The target is a DNA-binding response regulator of the OmpR family, from Pseudomonadota.

Target sequence: MRRFSGLKVLVVEDEGMVALMIEDMLHDLGFKVVASVSRLADARAVAAEVEADLGVLDVNLAGEPSFSVAEILRERQIPFIFSTGYGLSGLPDEFADQPLVGKPFSTSELQQTIEAALSR

The starting design is a helical minibinder of 92 residues: SMRDILKKIGEKIGDLSEKFDRLEDVFLEEVKKEEDREGVQRILDKLEEYVETDDLSILDEVFDEVKQSEFISPVQWYLFYLADRLLMKAEQ

This is the structural model for those sequences.
């Protein structure tokens, strides 16, 4: 199950335990996690410079929306997906067509969401 | 004990990595703060039963139980993650 072997991914997630689980799922899919950041300021800085093929962005970073990170990735033409927790869904209009996966998710659900982002 | 069950799950998955051990240690520390420890123990007992029986329907019960919880904590997501890892191993 190494569909994405060699592709580089940025992970933006504030919960350390959750970040480790997401990184493990991405590794099983064949990704190399080139950065994993937990705070909005760090995520913006890394997103501006990172050599990545994909971003996995928590919509809510410790109470702050991650949309400014998504904007940086979009400007750099780096595909990304959102992950979201606990019932609230919906993205602002400028991101309405971005793939979104709800927590908790399986590796298979993560893979399908990533495939949607990369097939665009 | 929860640690004994987690070691059995790790063996079934075939994961001896330091990352898996680190997740286990973090889980065991975080579960001390969990409001519904009995629910956590119940799901771990189901995962142990899966390891002993290979009955895939048990994994489906775990997925459903975690997704139906009113509050999904990192501890409960870890149980979901273990079920997912077991399912992936079974599909190899």
């Amino acid at each position: 199950m190494r569909r994405f072997s060699g592709l580089k991914v940025l992970v933006v997630e504030d919960e350390g335990m959750v970040a480790l689980m997401i990184e493990d799922m991405l590794h099983d899919l064949g990704f190399k996690v080139v950065a994993s950041v937990s705070r909005l300021a760090d995520a913006r800085a890394v997103a501006a410079e990172v050599e990545a093929d994909l971003g996995v962005l928590d919509v809510n970073l410790a109470g702050e929306p991650s949309f400014s990170v998504a904007e940086i990735l979009r400007e750099r033409q780096i595909p990304f997906i959102f992950s979201t927790g606990y019932g609230l869904s919906g993205l602002p209009d400028e991101f309405a067509d971005q793939p979104l996966v709800g927590k908790p998710f399986s590796t298979s659900e993560l893979q399908q969401t990533i495939e949607a982002a990369l097939s665009r | 004990s929860m640690r004994d069950i987690l070691k059995k799950i790790g063996e079934k998955i075939g994961d001896l990595s330091e990352k898996f051990d680190r997740l286990e240690d973090v889980f065991l520390e975080e579960v001390k703060k969990e409001e519904d420890r009995e629910g956590v123990q119940r799901i771990l007992d189901k995962l142990e039963e899966y390891v002993e029986t290979d009955d895939l329907s048990i994994l489906d019960e775990v997925f459903d139980e975690v997704k139906q919880s009113e509050f999904i904590s990192p501890v409960q997501w870890y149980l979901f993650y273990l079920a997912d890892r077991l399912l992936m191993k079974a599909e190899q």

The site on the target has two parts. One runs from E13 to D28, mostly along a helix where the hydrophobic M17, V18, L20, M21 and M25 lie near the acidic D24 and D28. The other runs from G102 to E109, through a loop containing K103, P104, F105 and S106 and into a helix at T107. The binder faces the site mainly with its second and fifth helices.

All structures and binding outcomes here come from a predictive model, and none is measured. Each step compares a variant with the parent sequence, meaning the best design up to that point. Mutations are always in the binder, and so is any residue below that is not identified as the target's.

Step 1. What does F27M, in the second helix, do to predicted binding?

Result: The variant ranks worse, and the parent sequence stays. F27 rests against target M17, and methionine reaches the same partner. A few contacts form elsewhere, while M88 loses target D28. A rigid ring may cover this spot better than a flexible chain, but the contacts alone do not settle the cause.

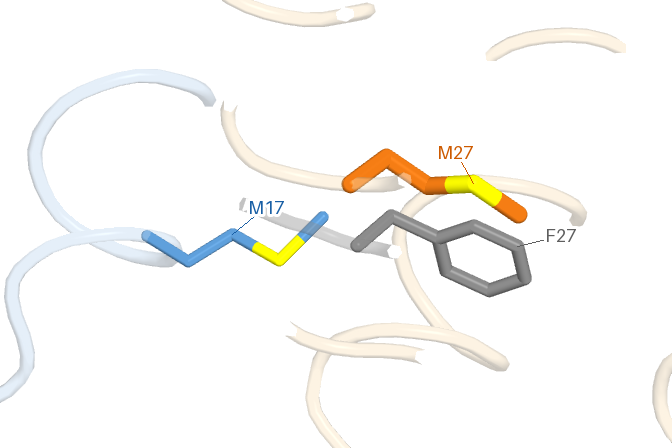
F27M beside target M17, with the old side chain in gray, the new one in orange and target residues in blue. Dashes in these pictures mark polar contacts in a single prediction; some don't hold up in repeat predictions, and the text doesn't count them.

Step 2. How does G10I+M88G fare, adding a side chain in the first helix and removing one from the fifth?

Result: The pair gives a predicted loss and is dropped. Position 10 has no lasting contact with the target as either residue. M88 lies against target D28 and T107, and glycine gives up both. That missing packing is a plausible cause, although neither mutation is tested alone.

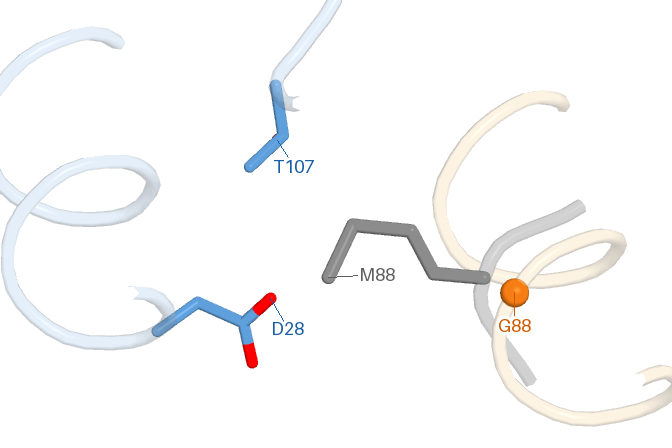
M88G, shown with target D28 and T107.

Step 3. V26M replaces a short, branched side chain in the second helix with a longer, flexible one. How does it rank?

Result: It ranks better, and V26M enters the parent sequence. Valine touches only target M17, whereas methionine also reaches target G16. Glycine has no side chain and leaves the helix backbone exposed, so the added length probably covers a surface that valine cannot.

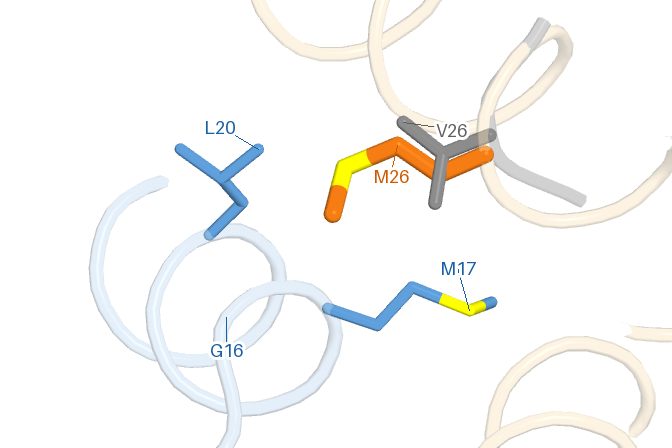
V26M, shown with target G16, M17 and L20.

Step 4. What happens when L23F puts an aromatic ring one turn earlier on the same helix?

Result: A large predicted loss follows, so leucine stays. In the parent sequence, L23 nestles among target M17, L20 and M21, and phenylalanine keeps only the last two. Farther away, R85 loses its salt bridges to target D24 and D28, and M88 also parts from target D28. The ring may be too bulky here, shifting the neighboring fifth helix on the target.

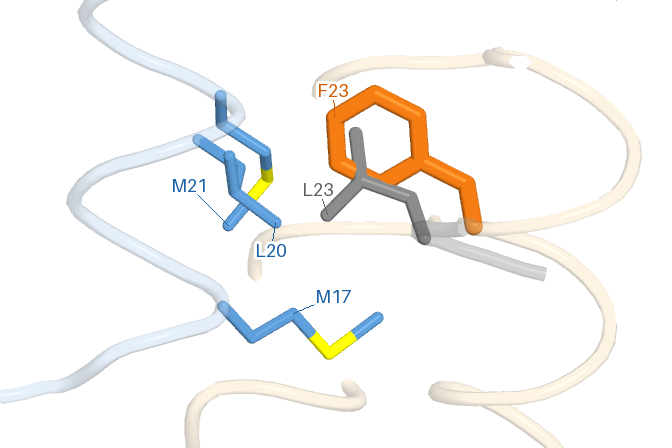
L23F, with target M17, L20 and M21 drawn.

Step 5. Y78E+R85E places two glutamates on the fifth helix. What is the predicted effect?

Result: The design ranks far worse, and neither mutation is kept. R85 forms salt bridges with target D24 and D28, while E85 sets a negative charge beside those same acids. E78 still meets target M17 and M21, but offers them a carboxylate in place of an aromatic ring. Charge repulsion and a poorer hydrophobic match could both contribute.

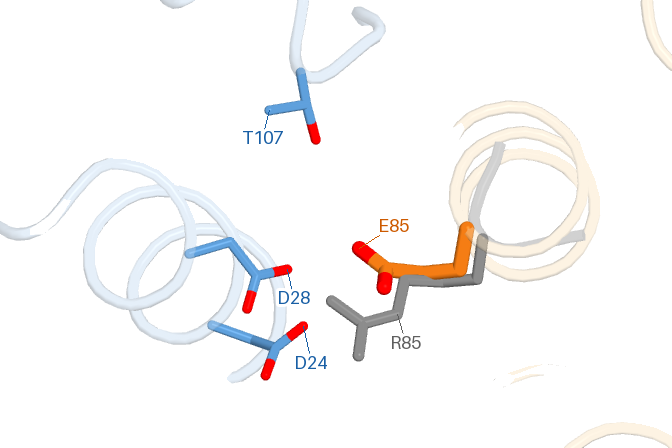
R85E, shown with target D24, D28 and T107.

Step 6. How does M88Y, near the end of the fifth helix, compare with the parent sequence?

Result: It brings a predicted loss, and methionine remains. M88 lies across target D28 and T107, whereas tyrosine only grazes the first and misses the second. A flexible chain can probably settle onto this edge of the site in a way that a rigid ring cannot, which also fits the loss seen in the glycine-containing variant.

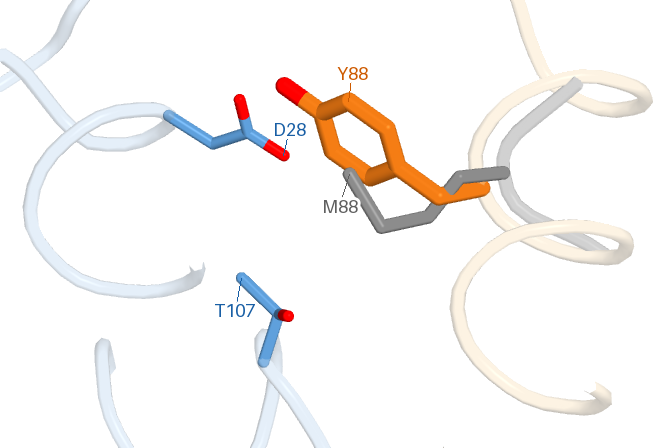
M88Y beside target D28 and T107.

Step 7. R22K exchanges one basic residue for another in the second helix. Does the ranking move?

Result: It stays about level, and R22 is retained. Both side chains lean on target L20, presumably through their hydrocarbon stems. Neither forms a salt bridge with the target, so the shape of the charged tip seems to matter little.

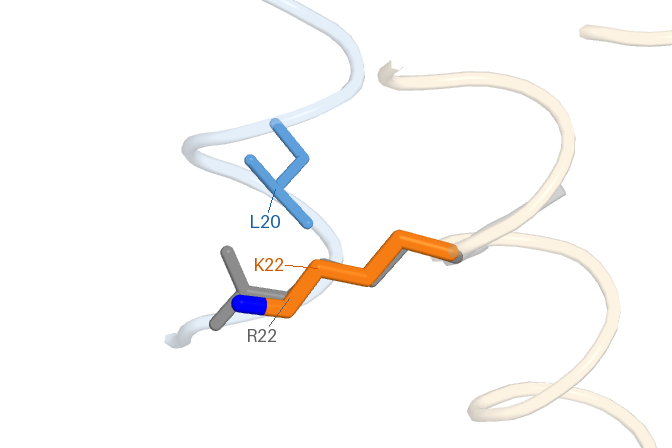
R22K next to target L20.

Step 8. What comes of F71W, which enlarges a ring in the loop before the fifth helix?

Result: Predicted binding is essentially unchanged, and the mutation is not carried forward. Neither phenylalanine nor tryptophan keeps up a contact with the target here, so the extra surface appears to go unused.

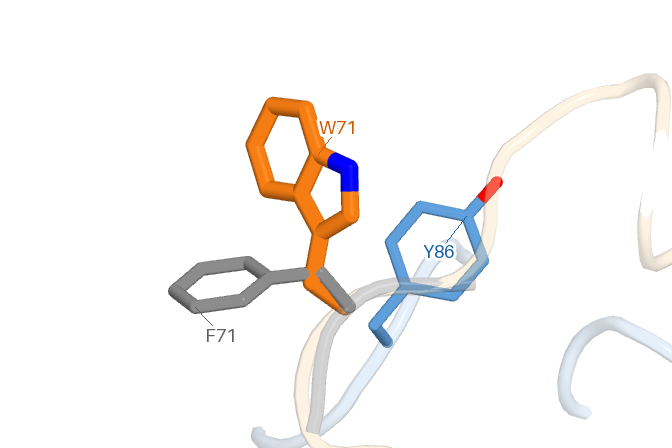
F71W, shown with target Y86.

Step 9. And what of L23M, an unbranched hydrophobic side chain in place of leucine in the second helix?

Result: This variant ranks worse and is set aside. Like phenylalanine, methionine holds target L20 and M21 but misses target M17. Although W77 picks up target M25, P74 loses target M17, and both R85 and M88 lose target D28. Together the two substitutions at position 23 suggest that hydrophobicity is not enough, and that the compact, branched shape of leucine matters.

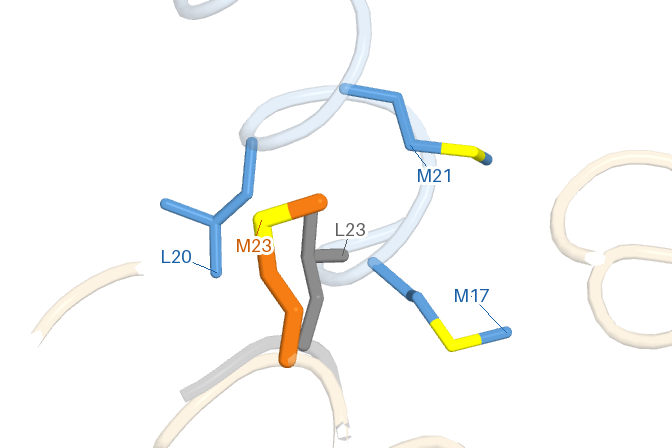
L23M, with target M17, L20 and M21 drawn.

Step 10. K67N+F80W alters the fourth and fifth helices where they face the second part of the site. How does it rank?

Result: It ranks worse, leaving the parent sequence as it is. K67 makes a salt bridge with target E109, and the shorter, neutral asparagine has no stable partner on the target. W80 covers target P104, F105 and S106 just as F80 does, though nearby contacts rearrange and D84 no longer rests on target S106. The lost charge pair, the larger ring or both may be responsible.

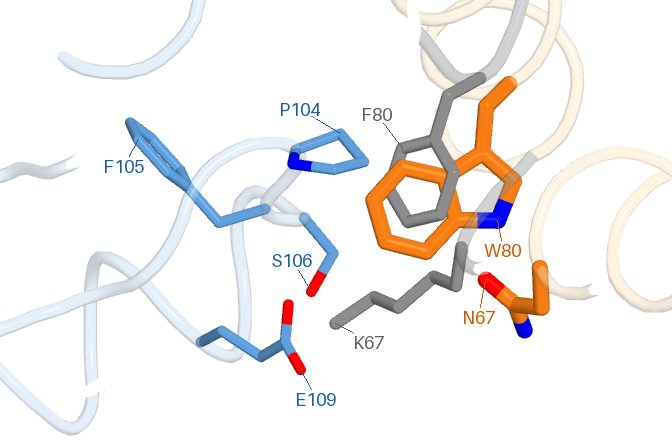
K67N+F80W, shown with target P104, F105, S106 and E109.

Step 11. What is the effect of Y78W+Y81I, which replaces both tyrosines of the fifth helix?

Result: The outcome is a predicted loss, and both tyrosines stay. W78 preserves the contacts with target M17 and M21. Y81 presses against target M21 and D24 and hydrogen-bonds to the latter, while isoleucine only brushes target M25 and F105. The salt bridge from K67 also disappears, along with some P74 packing. Position 81 shows the clearer local change, but its share cannot be separated from that of Y78W.

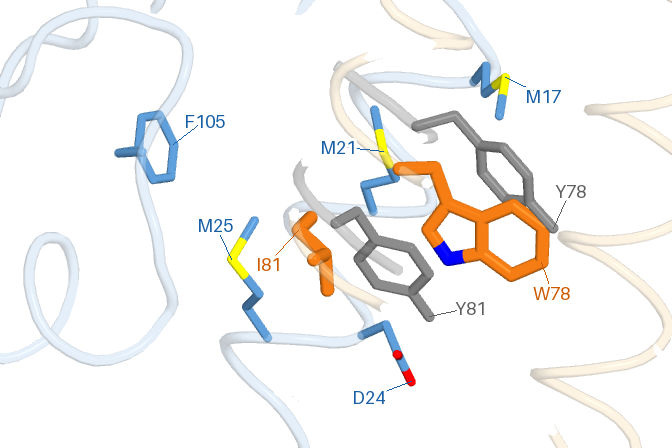
Y78W+Y81I among target M17, M21, D24, M25 and F105.

Step 12. E30W+Y81I pairs the same isoleucine with a tryptophan in the second helix. Where does this variant fall?

Result: It ranks far worse and is discarded. E30 touches target M17 in the parent sequence, whereas W30 merely skims target E15. I81 reaches target M21 this time, but again lacks the hydrogen bond to target D24. D84 also loses a hydrogen bond to target T107, and F80 and M88 each give up some packing. Both variants containing Y81I lose ground, which casts suspicion on it without isolating it.

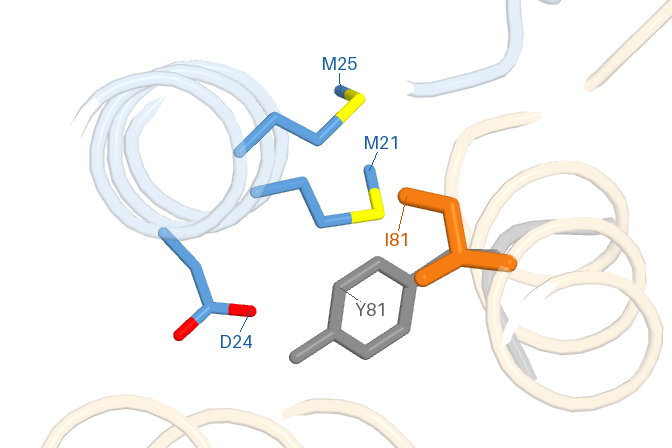
Y81I, shown with target M21, D24 and M25.

Step 13. How does K67Y+P74H fare, with aromatic side chains in the fourth helix and at the start of the fifth?

Result: A predicted loss keeps both mutations out. Tyrosine hydrogen-bonds to target E109 but cannot pair charges with it as lysine does. P74 sits against target E15, M17 and V18, and histidine misses the methionine. Proline also suits the first turn of a helix, so local shape may contribute along with the altered contacts.

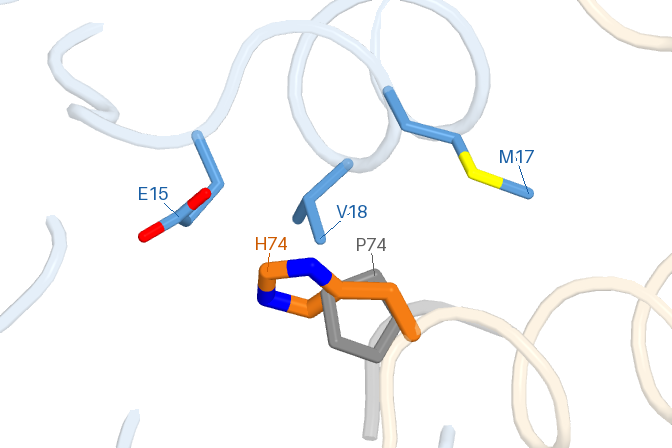
P74H, with target E15, M17 and V18 drawn.

Step 14. W77F changes the ring on the fifth helix that spans both parts of the site. What follows?

Result: There is a predicted gain, and W77F joins V26M in the parent sequence. Both rings contact target V18, M21, K103, P104 and F105. Phenylalanine trades target I22 for target M25, and P74 loses target M17. The smaller ring may seat more comfortably in this largely hydrophobic groove, and it has no polar ring nitrogen to bury.

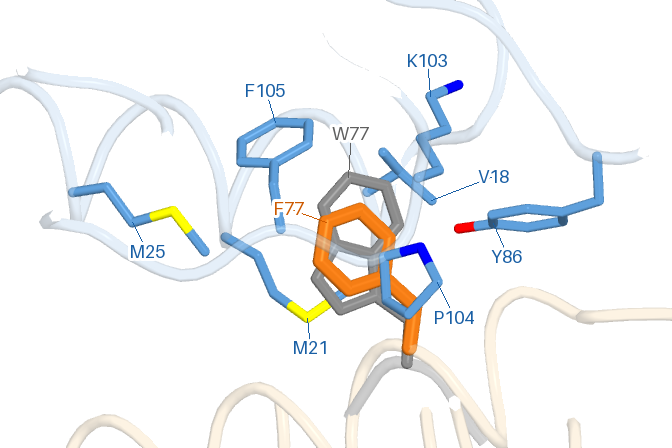
W77F, shown with target V18, M21, M25, Y86, K103, P104 and F105.

Step 15. What does S73E+R85K do, adding an acid at the start of the fifth helix and swapping a base farther along?

Result: The pair ranks better, and both mutations are carried forward. S73 has no persistent partner, but glutamate lies against target V18 and forms a salt bridge with target K103, despite sitting near the like charge of target E13. K85 keeps the bridges to target D24 and D28. Elsewhere, F27 and P74 regain target M17, while R22, L23 and M26 each shed a contact. The new salt bridge is a plausible source of the gain, though neither mutation is tested separately.

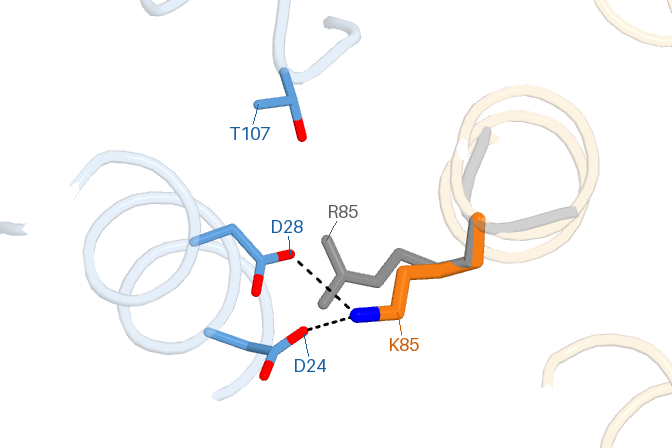
R85K, shown with target D24, D28 and T107.

Step 16. K19D reverses a charge in the second helix. How does predicted binding respond?

Result: It hardly changes, and K19 stays. In this parent sequence the lysine touches target D24 without a salt bridge, so there may be little to lose. Aspartate only grazes target L20. Meanwhile L23 recovers target M17 and D15 no longer sits near the like charge of target D24, which may offset any cost.

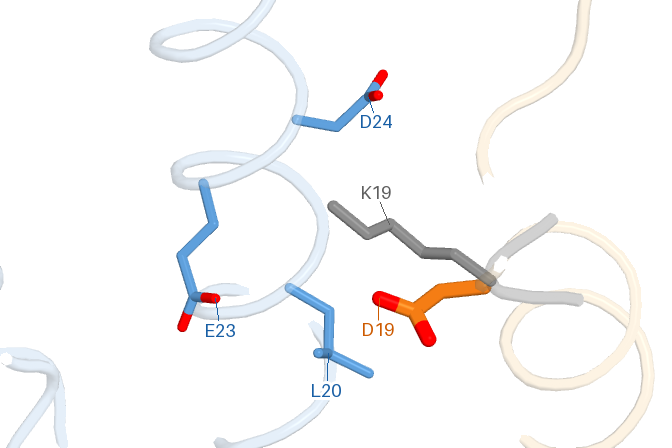
K19D, with target L20, E23 and D24 drawn.

Step 17. What happens when D84L replaces an acid on the fifth helix with a hydrophobic residue of similar size?

Result: The predicted loss is large, and aspartate is kept. D84 rests on target S106 and hydrogen-bonds to both the backbone and the side chain of target T107. Leucine cannot make those bonds and holds no lasting contact at all. A carboxylate is well suited to the exposed backbone amides at the start of a helix, so D84 probably acts as a precise polar anchor.

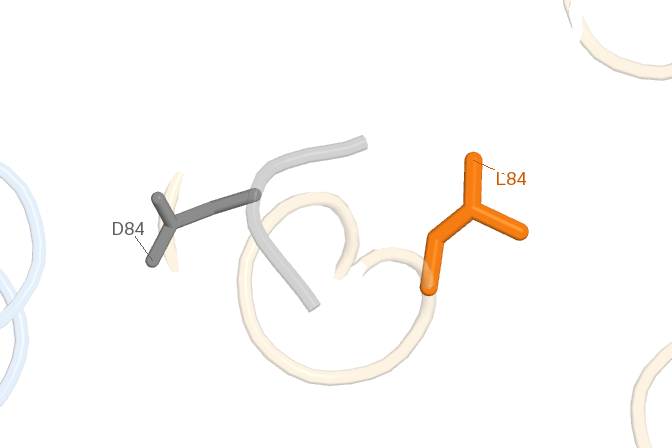
D84L, with the old binder laid onto the new pose and no target residue near enough to draw.

Step 18. How does K67R, another positive side chain for the fourth helix, compare?

Result: The two designs rank about equally, so lysine remains. Each residue forms a salt bridge with target E109 and a hydrogen bond to the backbone of target P104. Either long, basic side chain seems able to do the job.

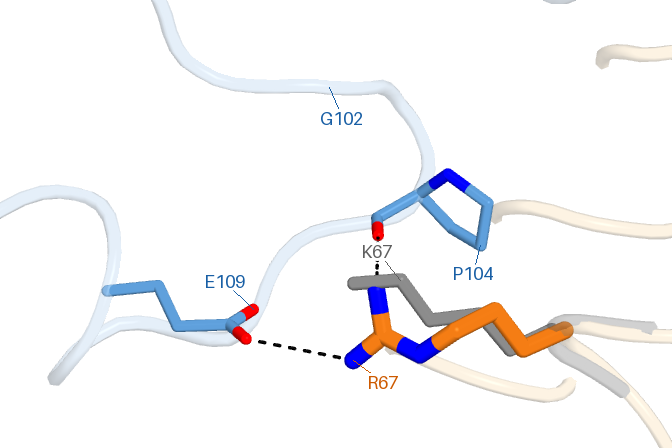
K67R, shown with target G102, P104 and E109.

Step 19. Q76K+Y81F adds a charge to the fifth helix and removes a hydroxyl from it. What is the predicted effect?

Result: There is no clear gain or loss, and the parent sequence stands. K76 touches target P104 as glutamine does, although K67 loses its hydrogen bond to that residue's backbone. F81 gives up the hydrogen bond to target D24, but still lies against target M21 and D24 and adds target M25. Set beside the isoleucine variants, this suggests that the ring at position 81 matters more than its hydroxyl, though each comparison includes a second mutation.

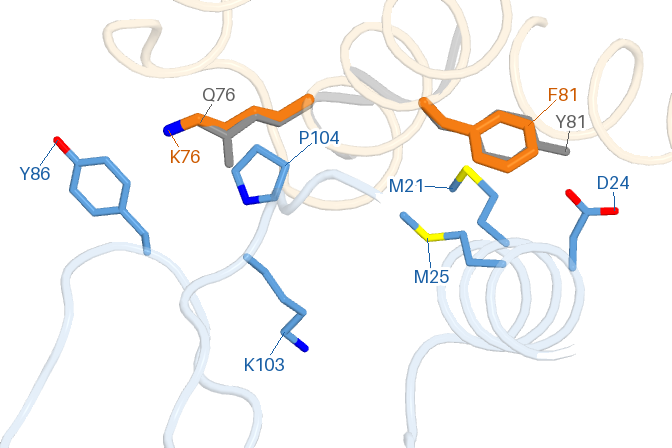
Q76K+Y81F, shown with target M21, D24, M25, Y86, K103 and P104.

The best design of the series carries V26M+S73E+W77F+R85K. It ranks far better than the starting design, and its interface is predicted with confidence.

Final sequence: SMRDILKKIGEKIGDLSEKFDRLEDMFLEEVKKEEDREGVQRILDKLEEYVETDDLSILDEVFDEVKQSEFIEPVQFYLFYLADKLLMKAEQ

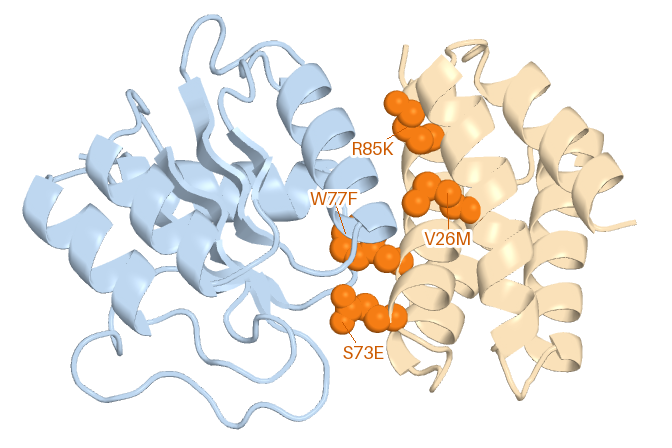
The whole final complex, with the target in pale blue, the binder in pale orange and the side chains that differ from the start as orange spheres.

Against this target, the predictions favor a closely fitted hydrophobic center with polar anchors around it. The fifth helix carries most of the interface. Phenylalanine is preferred to tryptophan at position 77, between the target's helix and loop, and is flanked by P74, Y78, F80 and an aromatic ring at position 81. On the second helix, leucine at position 23 and methionine at position 26 cover the patch formed by target M17, L20 and M21, with phenylalanine favored at position 27.

Around that center, the favored designs keep aspartate at position 84 for hydrogen bonds to target T107, a basic residue at position 85 for target D24 and D28, and lysine or arginine at position 67 for target E109. The best also has glutamate at position 73 facing target K103 and a flexible methionine at position 88. Positions 19, 22 and 71 tolerate the mutations tried. The predictions argue against phenylalanine or methionine at position 23, leucine at position 84 and tyrosine at position 88. On the less certain evidence of paired mutations, they also disfavor acids at positions 78 and 85, a neutral residue at position 67 and removal of the ring at position 81.